The target is the tRNA(fMet)-specific endonuclease VapC from an unclassified Acidobacteriota bacterium, or possibly one domain of it: MSRALVLDTNVLVSAALKPESDLARIVEKVLLRQAPLYVCPSIVAEYREVLNRPKFRPKGLPPAWLPRLLQVAFHEPEPAPWPLEGLDPDDLVFLGLAKATGAVLVTGNLGHFPEAIREGVVVYTPGEYLKISA

The starting binder is a 121-residue nanobody: QVQLVESGGGLVQAGGSLRLSCTASGYILRIGASAWYRQAPGKERELVAAIGRDGDTSYADSVKGRFTISRDNTKNTVSLQMDSLKPEDTAVYYCNAVYVRFSNSGLYEFWGQGTQVTVSS

Computed backbone of the complex, before any changes:
């Protein structure tokens, strides 16, 4: 069983815009229940809202695997508000959920989650996550 | 069209062994991320074992130590070795393959038609 994870929305968007084999392998691991994925209501809402934006439809979004991903994911309550004021309030919920569940946060852009605000949450790129899961 | 074909099911006494095989037929398809599921009468289909594209394996708690999933890329097969079989393992076993198509954000999922495994006491 690979480390449990929380996925930044931008990792899912990047799959359609800049194909990366690492994301596809992570999604496959979650679908096969080899890696626990945690979500909460606001994160699910964000996935659906962002991936359904009209500008993405010519690129094949929303991905056909999204409903299955959400079916196999572990649905948690909203985490407690993050104690530090961040760069983007919408990003703080990912840190909150990762902290509450003990999961790692996986993002394509580490700069969205500066070390100063992580409060001990482990943050990996998709490639880094796959290395520790091998 | 691609189909997954299971084989190796049958009747076996408790404590015995069976080896299930799953092979893709038809169009050129390399089996990668794949799994075995089972469904007993009156129960929901459950995941038994999985093997990722990178070869990472995982098992349901009820079969750990008794079942082994493996993939032979040269034969394009996924197998489930089932040892120390119990009557509770009686079910229809289904092969599943999953392909996440990165470039079109699609999901291709293939299922076999199932093979019966019956374990008598």
């Amino acid at each position: 069983m690979s480390r449990a994870l929380v996925l930044d929305t931008n990792v899912l968007v990047s799959a359609a815009l800049k194909p990366e084999s690492d994301l596809a392998r992570i999604v496959e691991k979650v679908l096969l229940r080899q890696a626990p994925l945690y979500v909460c209501p606001s994160i699910v809402a964000e996935y659906r809202e962002v991936l359904n934006r009209p500008k993405f439809r010519p690129k094949g979004l929303p991905p056909a695997w999204l409903p299955r991903l959400l079916q196999v994911a572990f649905h948690e309550p909203e985490p407690a508000p993050w104690p530090l004021e961040g760069l983007d309030p919408d990003d703080l919920v990912f840190l909150g959920l990762a902290k509450a569940t003990g999961a790692v946060l996986v993002t394509g852009n580490l700069g969205h989650f500066p070390e100063a605000i992580r409060e001990g949450v482990v943050v990996y790129t998709p490639g880094e996550y796959l290395k520790i899961s091998a | 069209q691609v189909q997954l074909v299971e084989s190796g099911g049958g009747l076996v006494q408790a404590g015995g062994s069976l080896r299930l095989s799953c092979t893709a037929s038809g169009y050129i398809l390399r089996i990668g991320a794949s799994a075995w599921y089972r469904q007993a009468p009156g129960k929901e289909r459950e995941l038994v074992a999985a093997i990722g594209r990178d070869g990472d394996t995982s098992y349901a708690d009820s079969v750990k130590g008794r079942f082994t999933i493996s993939r032979d890329n040269t034969k394009n097969t996924v197998s489930l070795q089932m040892d120390s079989l119990k009557p509770e393992d009686t079910a229809v076993y289904y092969c599943n393959a999953v392909y996440v198509r990165f470039s079109n954000s699609g999901l291709y999922e293939f299922w076999g038609q199932g093979t019966q495994v019956t374990v008598s006491s």

The site on VapC comprises A15, A24, R25, E28, K29, L31, L32, W65 and R68 in helices, and P19, E20, R33, Q34 and A64 in loops, so it mixes charged side chains with nonpolar ones. Residues are numbered sequentially along each chain, without an antibody numbering scheme, and every mutation is in the binder. All structures and binding effects described here come from computation, and none has been measured. The starting design has no reliably predicted position on the target.

The first variant, I51P+T57N, alters two CDR2 residues whose contacts are unknown in the unplaced starting design. It is predicted to weaken binding. The variant cannot be placed with confidence either, so contacts offer no explanation, although proline removes a backbone NH and could disturb the local fold.

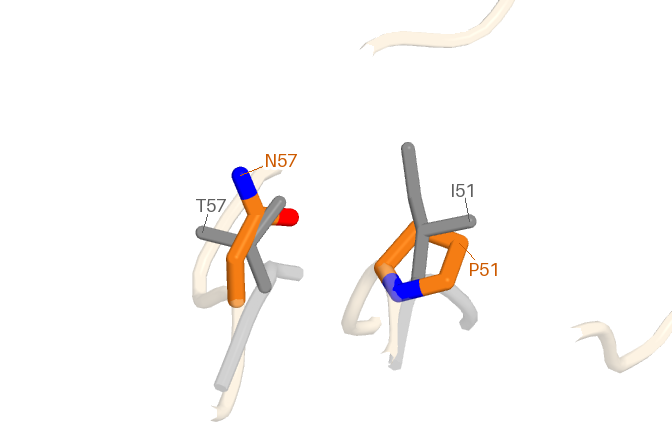
I51P+T57N, with the old binder laid onto the new pose and no target residue near enough to draw; close-ups show old side chains in gray, new ones in orange and target residues in blue. Dashes in these pictures mark polar contacts in a single prediction; a bond that most other predictions lack is treated as absent in the text.

G52M puts a long side chain on a CDR2 glycine of the starting design, again with no known contacts. Computed binding goes down, and the binding mode remains uncertain. Methionine may be too large for this position.

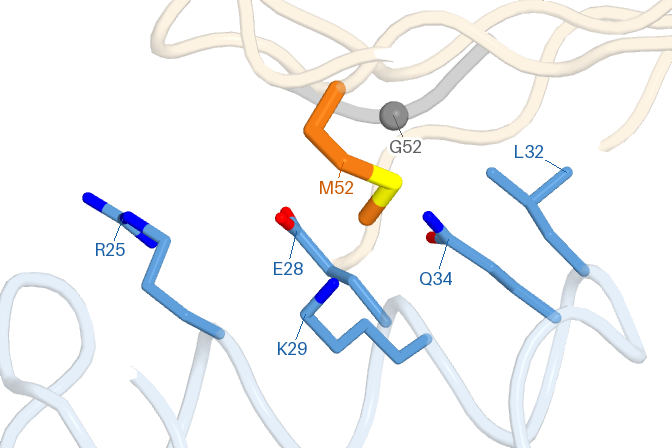
G52M, with target R25, E28, K29, L32 and Q34.

T57D+R101F adds a negative charge to CDR2 and replaces a positive one in CDR3 with an aromatic ring, neither old residue having a known partner. This variant is expected to be a stronger binder and becomes the best design so far. A defined pose emerges, with D57 grazing target Q34 and F101 grazing target W65. Such light contacts hardly explain the gain. The more negative net charge may suit a site bearing several basic residues, but the two mutations cannot be judged separately.

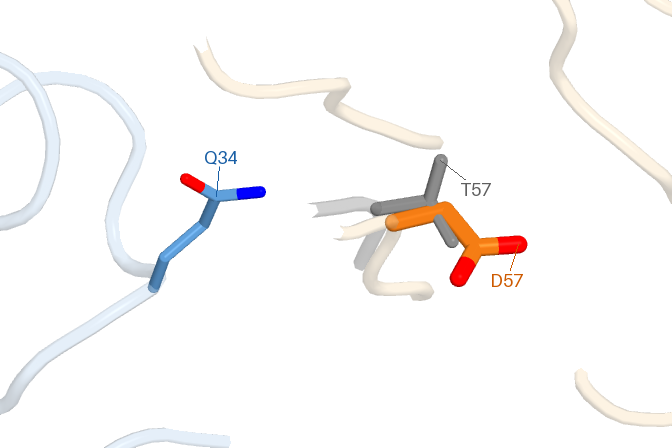
T57D, with target Q34.

Building on that design, S58N+F101D replaces a CDR2 serine that hydrogen-bonds to and rests against target Q34, along with the phenylalanine near target W65. The pair is predicted to be very harmful, and the pose becomes unreliable. Asparagine may not reproduce the geometry of the short hydroxyl, and aspartate may be unwelcome beside a nonpolar ring. Either could account for the loss.

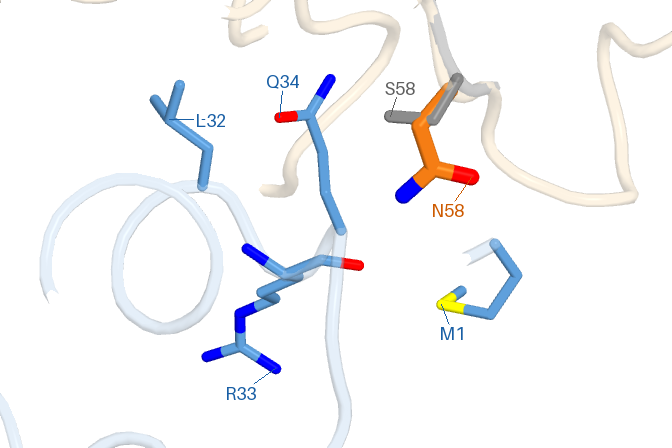
S58N, with the variant laid onto the earlier design's pose and target M1, L32, R33 and Q34 drawn.

S103G removes a CDR3 side chain that has no persistent contact with the target. The variant is inferior by the score and cannot be positioned confidently. Since no direct interaction is given up, the cause may lie in the shape or mobility of the loop.

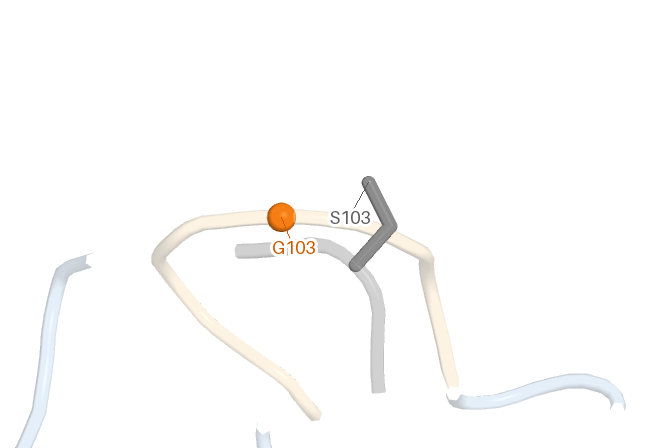
S103G, with no target residue close enough to draw.

I51L+D54Y changes two CDR2 residues. I51 only brushes target L32 and Q34, whereas D54 lies against target R25 and forms salt bridges with R25 and K29. Computed binding falls steeply, leaving no dependable pose. Tyrosine cannot supply the negative charge that pairs with these basic residues, which is a plausible cause, though leucine may contribute.

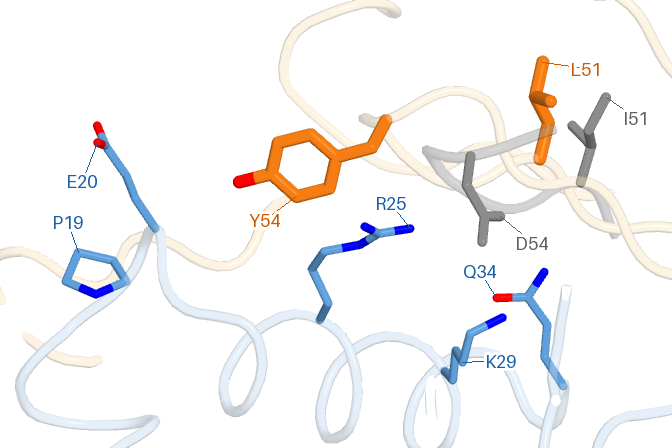
I51L+D54Y, with target P19, E20, R25, K29 and Q34.

In G52S+F102T, the CDR2 glycine lies at the edge of target L32 and Q34, and the CDR3 phenylalanine makes faint contact with target A15, A16 and E20. The combination is predicted to strengthen binding, and it is carried forward on top of T57D+R101F. S52 keeps the same light contacts, while T102 has no lasting ones. Elsewhere, binder R53 now packs against target R25 despite their like charges, binder A50 no longer packs against target Q34, and binder S105 loses a hydrogen bond to the backbone of target G60. The benefit may come from a small reseating of the loops, and neither mutation can be credited alone.

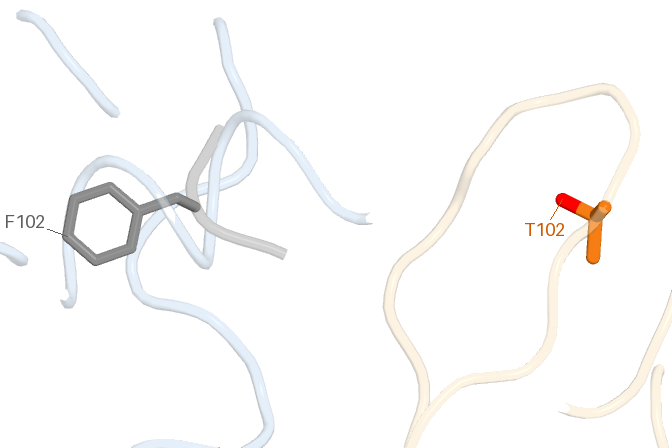
F102T, with the old binder laid onto the new pose and no target residue within drawing range.

R30L+S58Y replaces a CDR1 arginine that is salt-bridged to target E20 and the serine that hydrogen-bonds to target Q34. The result is expected to be a much weaker binder than the new best design so far, and its placement is uncertain. Leucine cannot form the ion pair, and tyrosine holds its hydroxyl much farther from the backbone than serine does. Together with the S58N variant, this suggests that position 58 suits a small polar residue, although both tests include a second mutation.

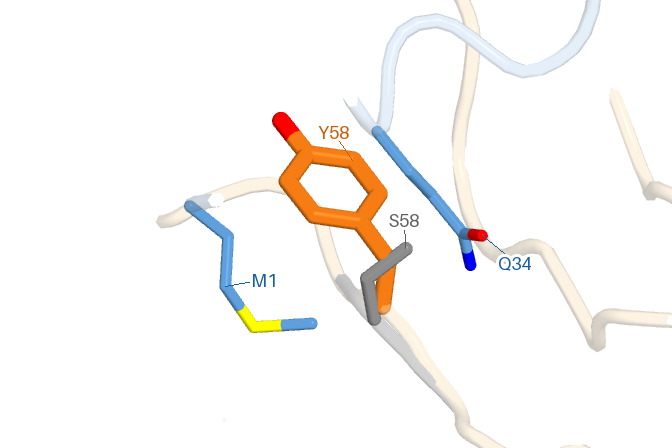
S58Y, with the variant laid onto the earlier design's pose and target M1 and Q34 drawn.

S52G+Y99A restores glycine at the serine that skims target L32 and Q34, and truncates a CDR3 tyrosine. Y99 packs against target P19, A24, E28 and W65, and also hydrogen-bonds to W65. The variant is far inferior by the score. Neither new residue holds a contact, and the binder shifts. Its L47, A50 and D56 lose their interactions with target R33, L32 and Q34, respectively. In exchange, the backbone of binder A33 hydrogen-bonds to target E28, binder Y37 hydrogen-bonds to the backbone of target L32, and binder Y108 meets target A64. These evidently do not compensate. Loss of the well-packed ring is a likely cause, though it is not tested alone here.

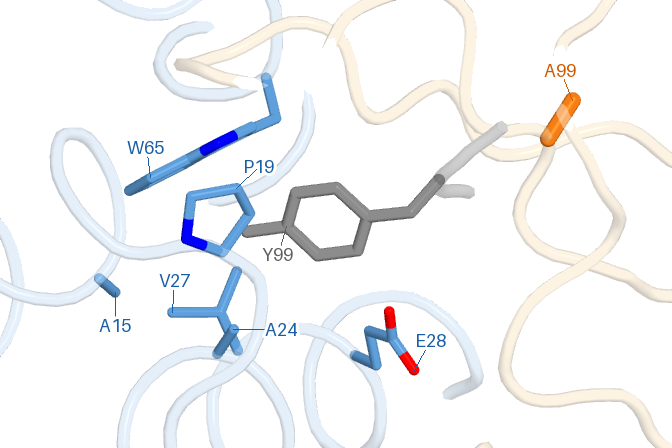
Y99A, with target A15, P19, A24, V27, E28 and W65.

D54Y+L107R combines replacement of the aspartate paired with target R25 and that of a CDR3 leucine in slight contact with target A64 and W65. It is predicted to weaken binding greatly, and no trustworthy pose remains. The salt bridge is again forfeited, and arginine brings charge toward a nonpolar surface, so both mutations are possible culprits.

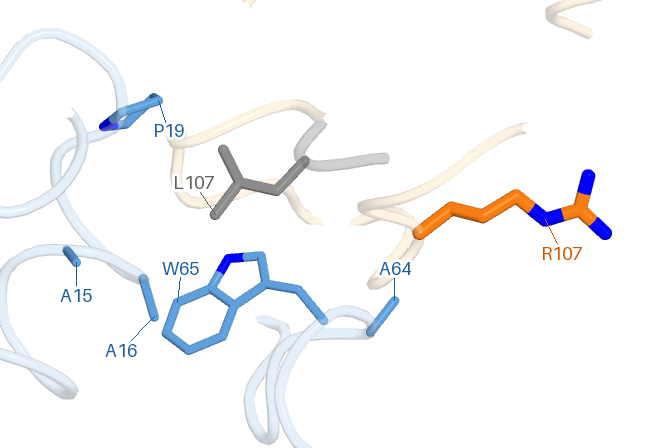
L107R, with the variant laid onto the earlier design's pose and target A15, A16, P19, A64 and W65 drawn.

S52A+R53K makes two conservative substitutions in CDR2. S52 is marginally in touch with target L32 and Q34. R53 forms a salt bridge with target E28, hydrogen-bonds to the backbone of target P19 and packs beside the like-charged target R25. Computed binding goes down sharply, and the binder no longer has a well-defined position. Lysine keeps the charge but lacks the flat guanidinium group, which can engage several acceptors at once and stack against another arginine. That difference could explain the result, as could a role for the serine hydroxyl.

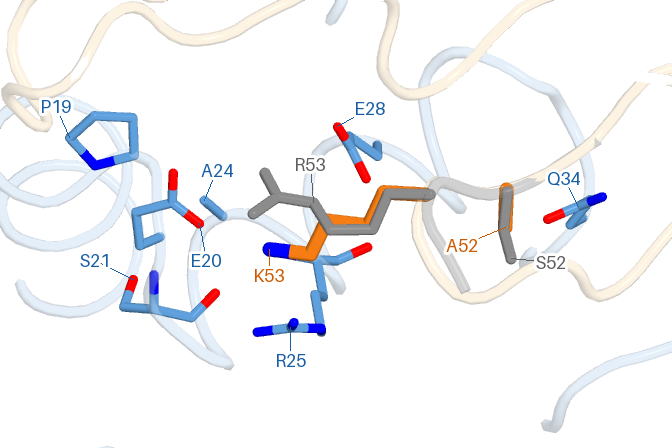
S52A+R53K, with the variant laid onto the earlier design's pose and target P19, E20, S21, A24, R25, E28 and Q34 drawn.

Y99F removes only the hydroxyl from the tyrosine that sits among target P19, A24, E28 and W65 and hydrogen-bonds to the last of these. This single mutation is predicted to be highly harmful, with no convincing pose. An aromatic ring alone is apparently insufficient, and the hydroxyl may help to seat it through the bond to W65.

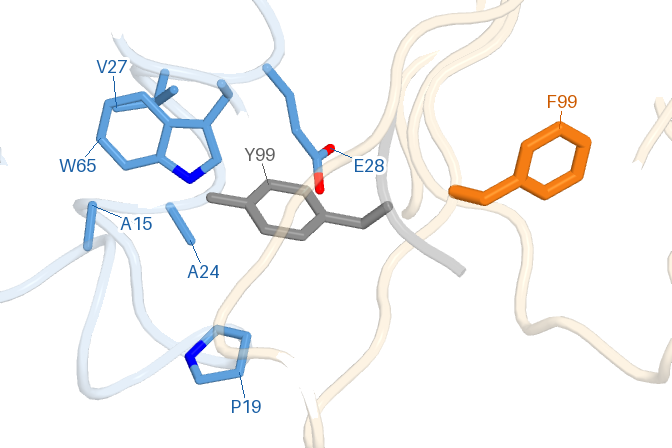
Y99F, with target A15, P19, A24, V27, E28 and W65.

D54G+L107I deletes the side chain that pairs with target R25 and changes the branching of the leucine near target A64 and W65. The variant is expected to be a far weaker binder and cannot be reliably placed. Position 54 has now fared badly with both a large and a minimal uncharged residue, which points to the missing carboxylate more than to crowding. Each of those variants carries another mutation, however, so this remains an inference.

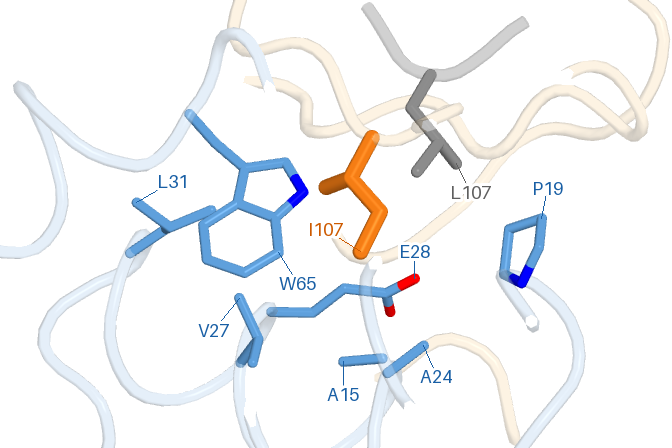
L107I, with target A15, P19, A24, V27, E28, L31 and W65.

N96F+F101T alters CDR3 at an asparagine with no regular target contact and at the phenylalanine, which in the best design so far packs against target P19 and E20. The pair is predicted to be essentially harmless, but it brings no gain and is not retained. The pose shifts, and neither F96 nor T101 makes a sustained contact. The ring at position 101 thus seems dispensable, unless the other mutation or the shift offsets its loss.

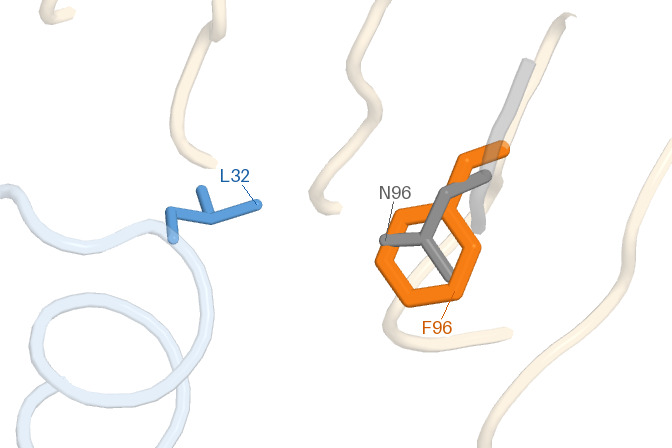
N96F, with target L32.

A33L enlarges a CDR1 alanine that packs against target E28. Computed binding drops a long way, and confidence in the pose is lost. A methyl group already reaches the target here, so leucine probably crowds the interface, perhaps also disturbing the salt bridge between target E28 and binder R53.

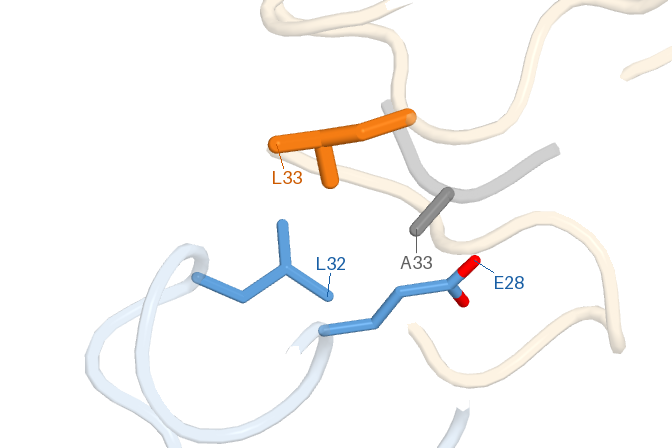
A33L, with target E28 and L32.

A50V+Y99M replaces a CDR2 alanine resting on target L32 and the tyrosine anchored against target P19, A24, E28 and W65. By the score the variant is greatly inferior, and its binding mode is unresolved. Methionine offers neither ring nor hydroxyl, in keeping with the other losses at position 99. Valine may also be too bulky against L32, but its effect cannot be separated.

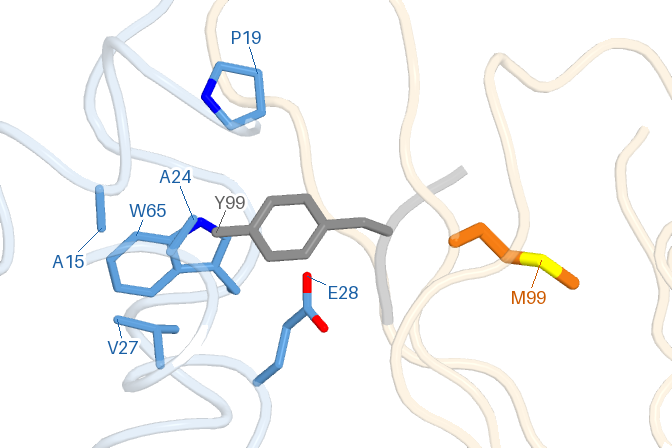
Y99M, with target A15, P19, A24, V27, E28 and W65.

N104G removes the side chain of a CDR3 asparagine that does not consistently touch the target. It is predicted to be helpful and joins the best design so far. G104 makes no lasting contact either, and the contact gained lies in CDR2, where binder S58 packs against target Q34. The effect is presumably indirect, since glycine allows backbone angles that may let CDR3 settle more favorably.

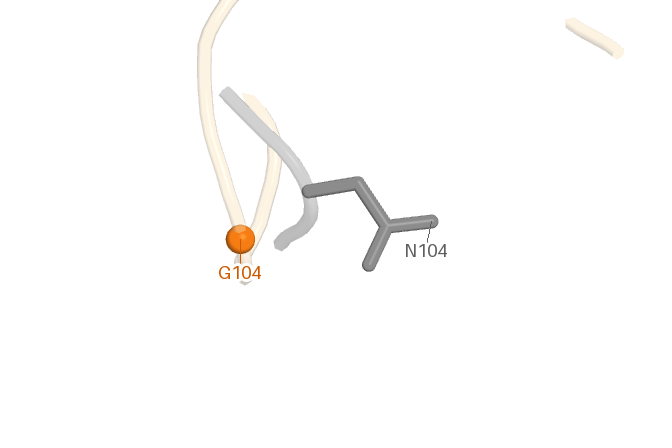
N104G, with no target residue near enough to show.

S105G places a further glycine beside G104, at a serine that now has no stable target contact. It is predicted to weaken binding severely. G105 likewise stays out of steady contact, so the interactions at this position do not explain the loss. Consecutive glycines may leave the loop too mobile, or the serine may support its shape from within.

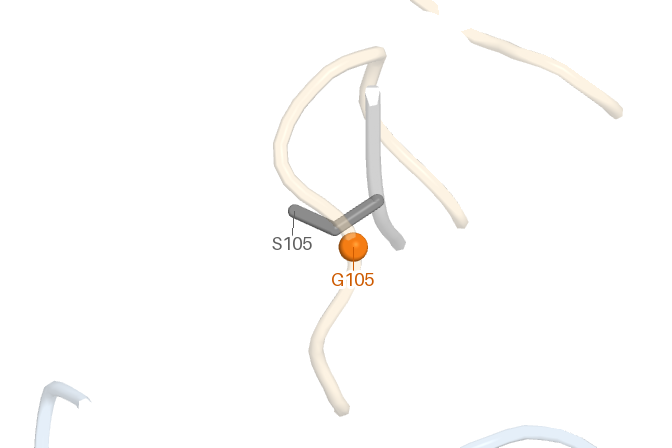
S105G, with no target residue in drawing range.

The best design overall carries G52S+T57D+R101F+F102T+N104G. It is expected to be a much stronger binder than the starting design, although its interface is predicted with only moderate confidence. Its sequence is: QVQLVESGGGLVQAGGSLRLSCTASGYILRIGASAWYRQAPGKERELVAAISRDGDDSYADSVKGRFTISRDNTKNTVSLQMDSLKPEDTAVYYCNAVYVFTSGSGLYEFWGQGTQVTVSS

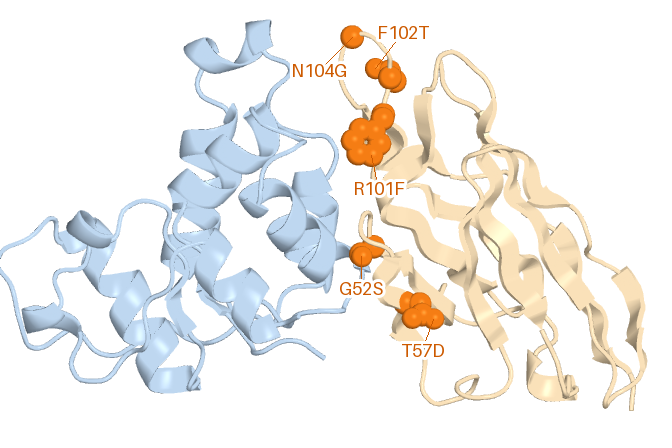
The whole final complex, with the target in pale blue, the binder in pale orange and the side chains that differ from the start as orange spheres.

Against this site, the predictions favor a CDR2 that complements the target's charged helix and the adjoining loop. Arginine at binder position 53 reaches target E28 and the backbone of P19, aspartates at 54 and 56 pair with target R25 and K29, and serine at 58 hydrogen-bonds to target Q34, as does the backbone at 56. Small residues appear to suit the close approaches, with alanine at 33 against target E28 and, less certainly, alanine at 50 against target L32.

In CDR3, the predictions favor tyrosine at 99, where even phenylalanine falls short, although the final model retains only its packing against target P19 and not the hydrogen bond to W65. Position 101, next to target E20, seems to accept an uncharged residue of either size tried. Binder Y108 and E109 cover target W65, with E109 also touching A64. Binder E109, Y37 and N96 make polar contacts with target R68, and binder L47 packs against target R33. These last interactions are features of the model whose importance the variants do not establish.

The changes to avoid, according to the predictions, are added bulk at 33 or 52, replacement of Y99 and, on the evidence of paired mutations, loss of R53, D54 or S58. Positions away from the target also need care, since glycine is favored at 104 but disfavored at both 103 and 105.